# A nanobody against a Thiotrichaceae PIN domain-containing protein

Target, the PIN domain-containing protein: MALTYLDTSALAKWYLNEPRANEFSTWIQEQDDTHISSLTVTEFRCLLARRRRTREFSMEIEQWVFATFEMDIHDGHLIVHPLNDLHASGAVHLINSLPTVALRSLDAMHLSIARDIGARVIVTADRVMVEAANLLGFQVVRFD

Starting nanobody, numbered sequentially along the chain: EVQLVESGGGLVQAGGSLRLSCVASGITSPLKFMAWYRQPPGNERDWVATIYDDSTAYADSVKGRFTVSRDNAKNTLYLQMNSLEPEDTATYYCWDYTRKIWGQGTLVTVSS

Backbone model:
Amino acid sequence: MALTYLDTSALAKWYLNEPRANEFSTWIQEQDDTHISSLTVTEFRCLLARRRRTREFSMEIEQWVFATFEMDIHDGHLIVHPLNDLHASGAVHLINSLPTVALRSLDAMHLSIARDIGARVIVTADRVMVEAANLLGFQVVRFD
Amino acid sequence: EVQLVESGGGLVQAGGSLRLSCVASGITSPLKFMAWYRQPPGNERDWVATIYDDSTAYADSVKGRFTVSRDNAKNTLYLQMNSLEPEDTATYYCWDYTRKIWGQGTLVTVSS
Repeated sequence: MALTYLDTSALAKWYLNEPRANEFSTWIQEQDDTHISSLTVTEFRCLLARRRRTREFSMEIEQWVFATFEMDIHDGHLIVHPLNDLHASGAVHLINSLPTVALRSLDAMHLSIARDIGARVIVTADRVMVEAANLLGFQVVRFD
Repeated sequence: EVQLVESGGGLVQAGGSLRLSCVASGITSPLKFMAWYRQPPGNERDWVATIYDDSTAYADSVKGRFTVSRDNAKNTLYLQMNSLEPEDTATYYCWDYTRKIWGQGTLVTVSS
């Protein structure tokens, strides 16, 4: 079974009111486990804070959603991989190798981490990430 | 298989009341973290109300008029809607944050 990496845009489909969330929920129920990084944890926390500031959530819901996410990690549904300086160096190389893609720094970090952990599948809802992952030879499951 | 099925929608005059139900089937643990969302015609889904254990939270537009509750003996989430206004017209969905599933929706139409 191929190792599957979720970026933050895909992860959001599981917890939040997002386009194609029902499709994502059906898809992820068929997976044994999925992989994220320490970067994903930080980005998801920021995403929840943004949704509170735009009044999609109350402060209480923000906390409850994050606690639920932490429990899913604790229960082994999401496997978190560490972030380190080699991922940042790898991200620089990825950006250099994809000059035609408007790849942002955090997108490149995700791809660098995914490559380091041996992921073969990238799951994303970000069109730029779809393009970059395809060019790098990943299989892409897209929810854009 | 876990499923959420909403019911109780319909046509009601402004100022009236409705009670929506969301029945969960195929669950092995109590309802804990549930929400109601609504989708007005031609618009995105908007948050309405949430229940987390014994705590509740409401969108500003429905505070004081709507009450979310649940009955774990019946695996059912409720939304009591009072003092309905035409702007409350929408398809109402329940959402389970723990199991990450949506219901199929029930239509509420509030006529002036």

All structures and changes in binding were computed, not measured.

## CDR3 beside the target's Y15 and V65

Carrying W95→L, the modelled complex appeared less stable than with the parent sequence, here the starting nanobody. In CDR3, W95 had rested against the target's Y15, whereas leucine found no steady partner, suggesting that this spot suited a ring. Elsewhere, binder W102 gained a backbone hydrogen bond to target N22, but binder A57 lost its packing with I61 and binder D60 its salt bridge to R55.

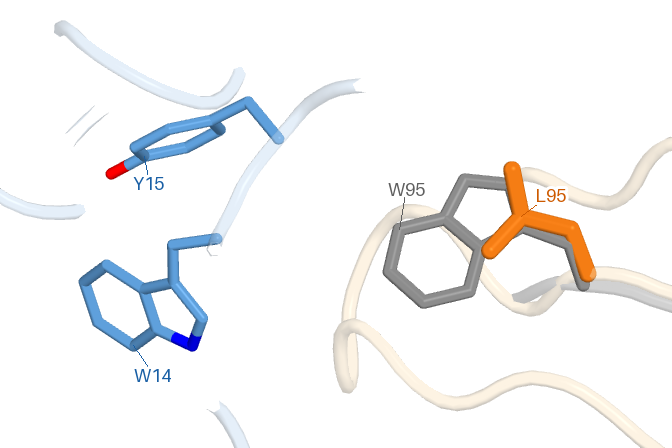
W95→L near W14 and Y15, with the old side chain gray, the new one orange and target residues blue. Throughout, dashed lines are the polar contacts of just the one model drawn; only those that persist from model to model count as bonds in the text.

With Y97→W swapped in, the nanobody ended up a weaker predicted binder than the parent sequence. Y97, also in CDR3, had lain against the target's V65. The mutant could not be placed reliably, perhaps because the larger indole did not fit there.

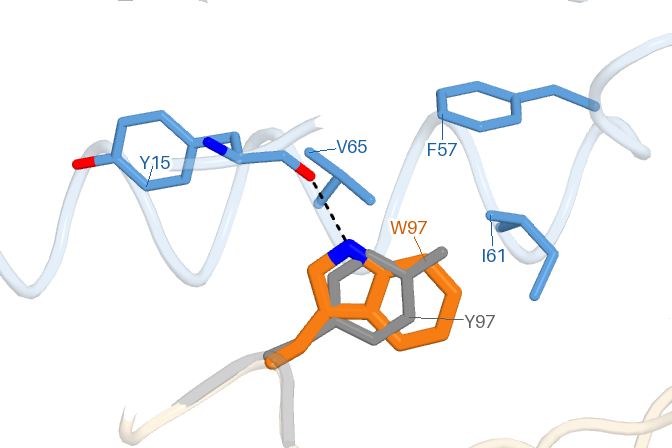
Y97→W with the target's Y15, F57, I61 and V65.

## The target's W64 helix and Y15 patch

Predicted affinity after Y52→F/K100→R stood far below that of the parent sequence. Y52 in CDR2 had touched the target's W64. K100 in CDR3 had lain along the target's W14 and Y15, with a backbone hydrogen bond to S25 and a salt bridge to D72. Although both edits were conservative, the binding mode became uncertain, and neither could be blamed individually.

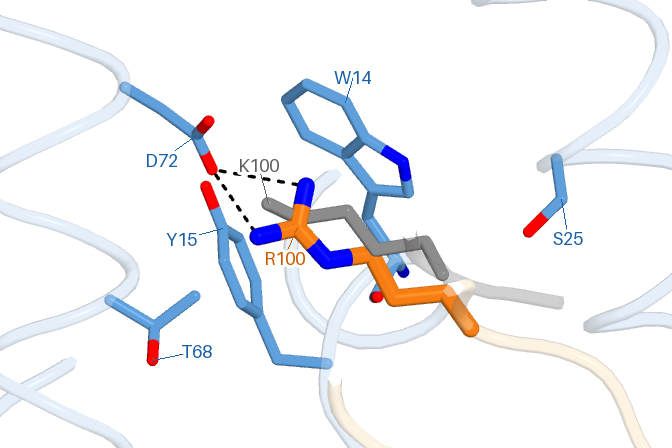
K100→R with the target's W14, Y15, S25, T68 and D72.

If tested, F33→S was expected to come out far behind the parent sequence. The CDR1 phenylalanine had covered W64 and V65 on a target helix. No dependable complex emerged, probably because small, polar serine could not replace that hydrophobic surface.

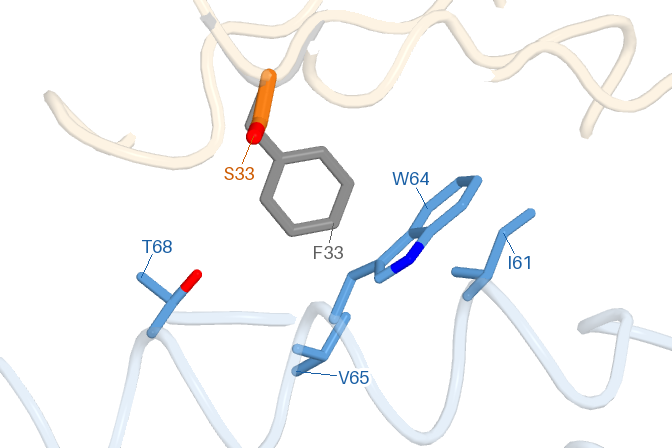
F33→S, laid onto the earlier design's pose, with the target's I61, W64, V65 and T68.

Swapping in Y52→I/W95→L left a much weaker predicted binder. The mutant gave up the aromatic rings facing the target's W64 and Y15, and its position was unresolved. W95→L alone had cost less, so isoleucine probably added to the damage, by itself or in combination.

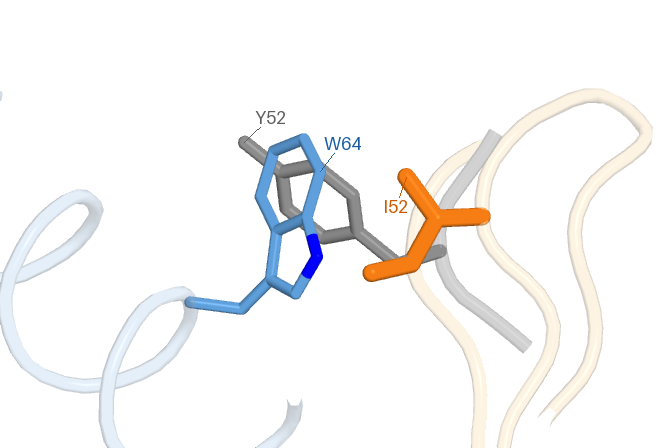
Y52→I beside the target's W64.

Carrying W95→F, the modelled complex appeared more stable than with the parent sequence. Phenylalanine kept the contact with the target's Y15 that leucine had lost, suggesting that a compact ring suited the site. The salt bridge from binder D60 to target R55 disappeared here too, so it seemed dispensable. This mutant became the parent sequence.

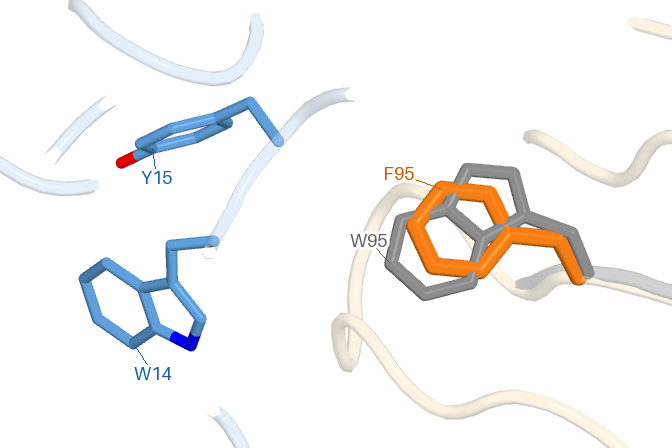
W95→F with the target's W14 and Y15.

With T50→S/F95→L swapped in, predicted binding ended up far weaker than for the parent sequence. T50 in CDR2 had touched the target's I61 and W64. Serine dropped its methyl group while leucine removed the ring facing Y15, and no reliable arrangement remained. The serine's own share was not isolated.

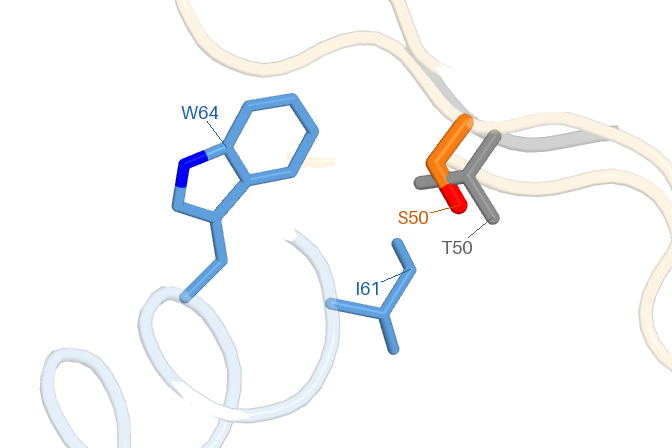
T50→S with the target's I61 and W64.

Predicted affinity after K100→I stood far below that of the parent sequence, and the mutant had no trustworthy placement. Lysine had offered a long aliphatic stem to the target's W14 and Y15 and a positive tip to D72. Isoleucine, shorter and uncharged, could not form that salt bridge, a likely part of the loss.

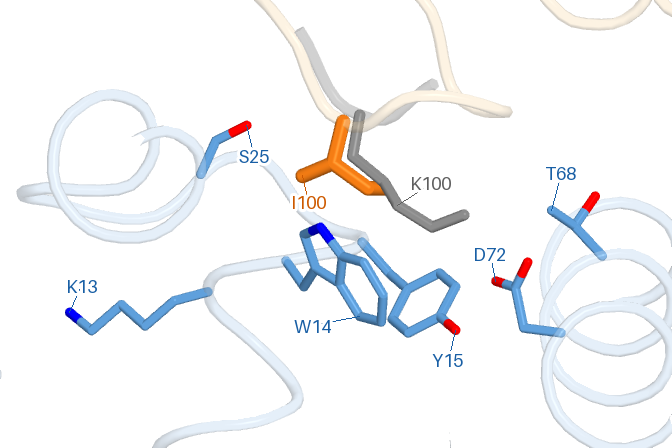
K100→I, laid onto the earlier design's pose, with the target's K13, W14, Y15, S25, T68 and D72.

In a test, F95→V/Y97→S was expected to fall far behind the parent sequence. The CDR3 rings that had met the target's Y15 and V65 both gave way to small side chains, and the docking became doubtful. Lost hydrophobic contact was a plausible cause, though it could not be divided between the edits.

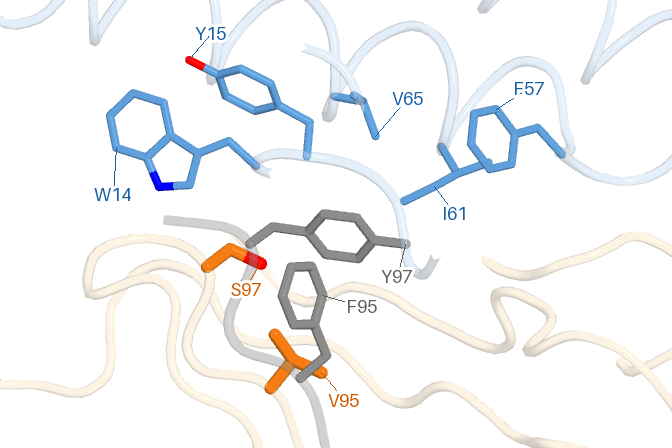
F95→V/Y97→S with the target's W14, Y15, F57, I61 and V65.

Swapping in F33→V left a far weaker predicted binder, with no well-defined complex. Valine was hydrophobic, unlike the earlier serine, yet also fared badly. Covering the target's W64 and V65 apparently took phenylalanine's reach or flat shape as well.

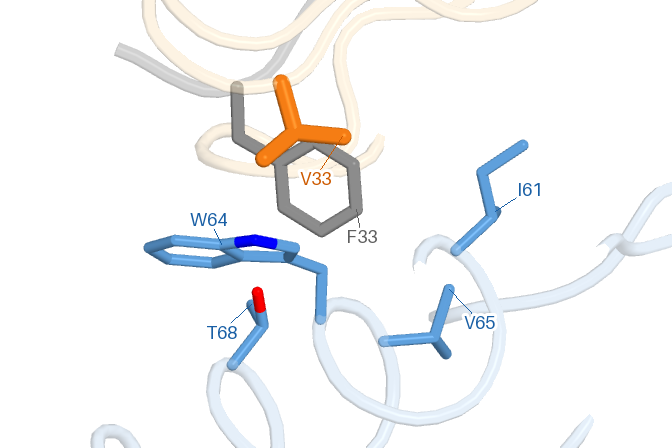
F33→V with the target's I61, W64, V65 and T68.

## CDR2 along the target's E60, I61 and W64

Carrying Y52→L, the modelled complex appeared much less stable than with the parent sequence. Leucine still touched the target's W64, as tyrosine had, so the contacts did not explain the drop.

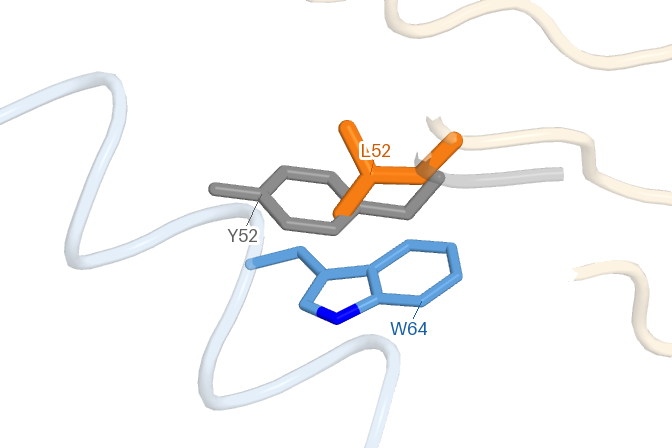
Y52→L beside the target's W64.

With Y52→M swapped in, the nanobody ended up a stronger predicted binder than the parent sequence. Methionine also met the target's W64. Its flexible, unbranched chain and polarizable sulfur may have fitted the indole better than either rigid tyrosine or branched leucine. The edit was carried forward.

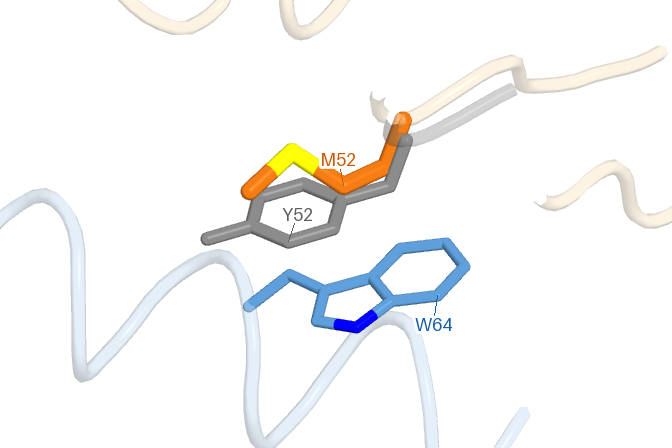
Y52→M beside the target's W64.

Predicted affinity after S55→K/A57→V stood above that of the parent sequence. Binder S55 had touched the target's W64, while lysine instead lay along E60 and formed a salt bridge with it. Binder A57 had only grazed the target's I61, which the bulkier valine engaged properly. Nearby, binder M52 added contacts with E60 and I61, and binder D53 reached W64 as T50 lost it. Charge pairing and fuller packing could each have helped, and both edits joined the parent sequence.

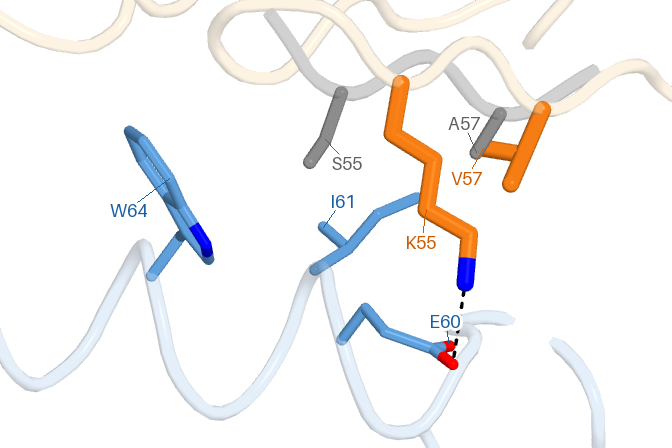
S55→K/A57→V with the target's E60, I61 and W64.

## The CDRs around the target's I61, W64 and T68

If tested, T98→Y was expected to come out about level with the parent sequence. The CDR3 threonine had just brushed the target's T68, whereas tyrosine lay against T68 and M71. The extra contact brought no clear predicted gain, and T98 stayed.

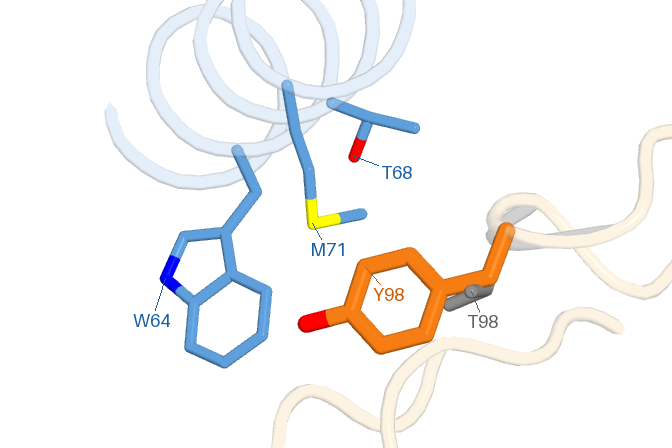
T98→Y with the target's W64, T68 and M71.

Swapping in F33→I/K100→P left a far weaker predicted binder that could not be positioned with confidence. The mutant lost both the ring over the target's W64 and V65 and the charge paired with D72. Proline may also have distorted the CDR3 backbone near the target's S25, but the effects were not separable.

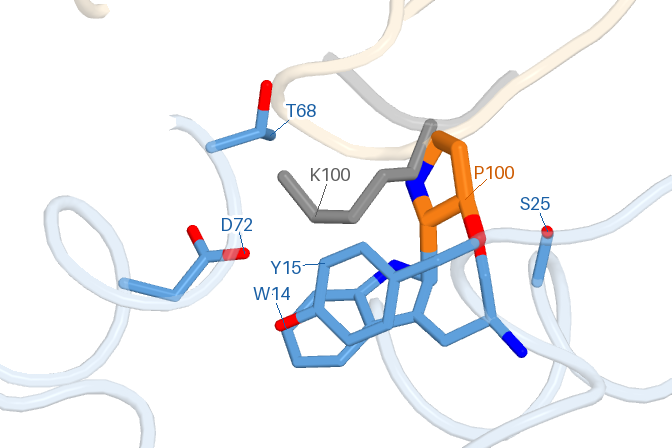
K100→P with the target's W14, Y15, S25, T68 and D72.

Carrying T50→Y, the modelled complex appeared less stable than with the parent sequence. Tyrosine kept threonine's contact with the target's I61, but its neighbours rearranged. Binder K55 and V57 gained contact with W64, while M52 lost E60 and I61 and D53 lost W64. The large ring seemed to have crowded CDR2 out of a better fit.

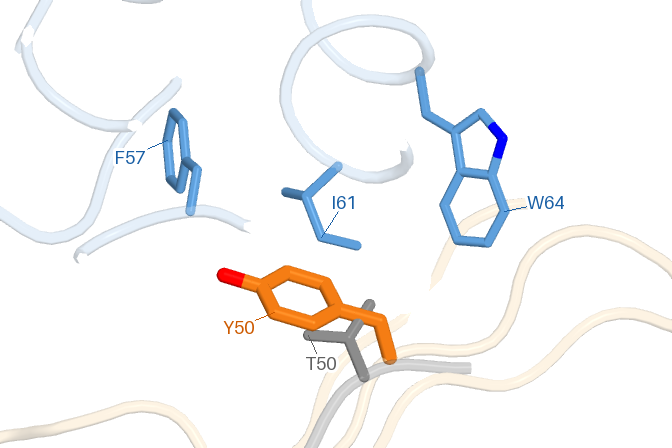
T50→Y with the target's F57, I61 and W64.

With F33→Y swapped in, predicted binding ended up far weaker than for the parent sequence, and the binding mode was uncertain. Tyrosine preserved the ring that had covered the target's W64 and V65 and added only a hydroxyl. That site may have lacked room or a polar partner for it.

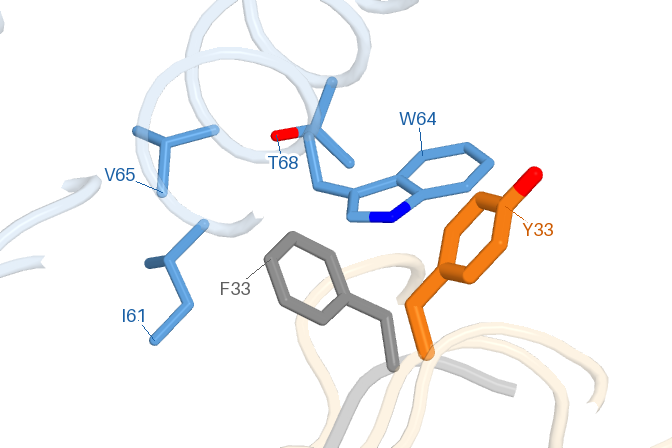
F33→Y with the target's I61, W64, V65 and T68.

## The whole interface

The best design carried Y52→M/S55→K/A57→V/W95→F. It had a confidently modelled interface and was predicted to bind far better than the starting nanobody.

Final sequence: EVQLVESGGGLVQAGGSLRLSCVASGITSPLKFMAWYRQPPGNERDWVATIMDDKTVYADSVKGRFTVSRDNAKNTLYLQMNSLEPEDTATYYCFDYTRKIWGQGTLVTVSS

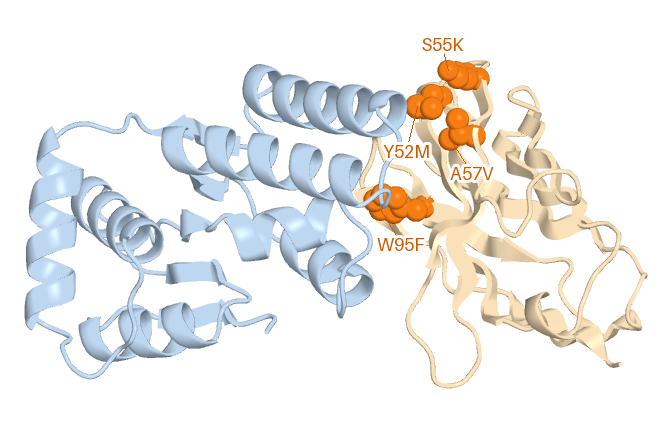
The final complex, with the target pale blue, the binder pale orange and the side chains that differ from the start as orange spheres.

Along the target helix bearing E60, I61, W64 and V65, the predictions favored closely fitted hydrophobic side chains: the binder's F33 over W64 and V65, Y97 against V65, flexible M52 on W64 and a small T50 beside I61. They also favored, as a pair, V57 against I61 and K55 opposite the acidic E60.

At the target's W14 and Y15, they favored a compact aromatic, F95, and the long, positive K100, which also reached D72. Framework residues completed the modelled interface, though none was varied: Y37, R45 and W102 gathered around the target's N17, and W47 met I61.

The predictions argued against shrinking F33 or giving it a hydroxyl, putting leucine at binder position 52 or 95, enlarging T50 or Y97, and trading K100 for an uncharged residue. Added contact toward the target's T68 and M71 offered no clear benefit.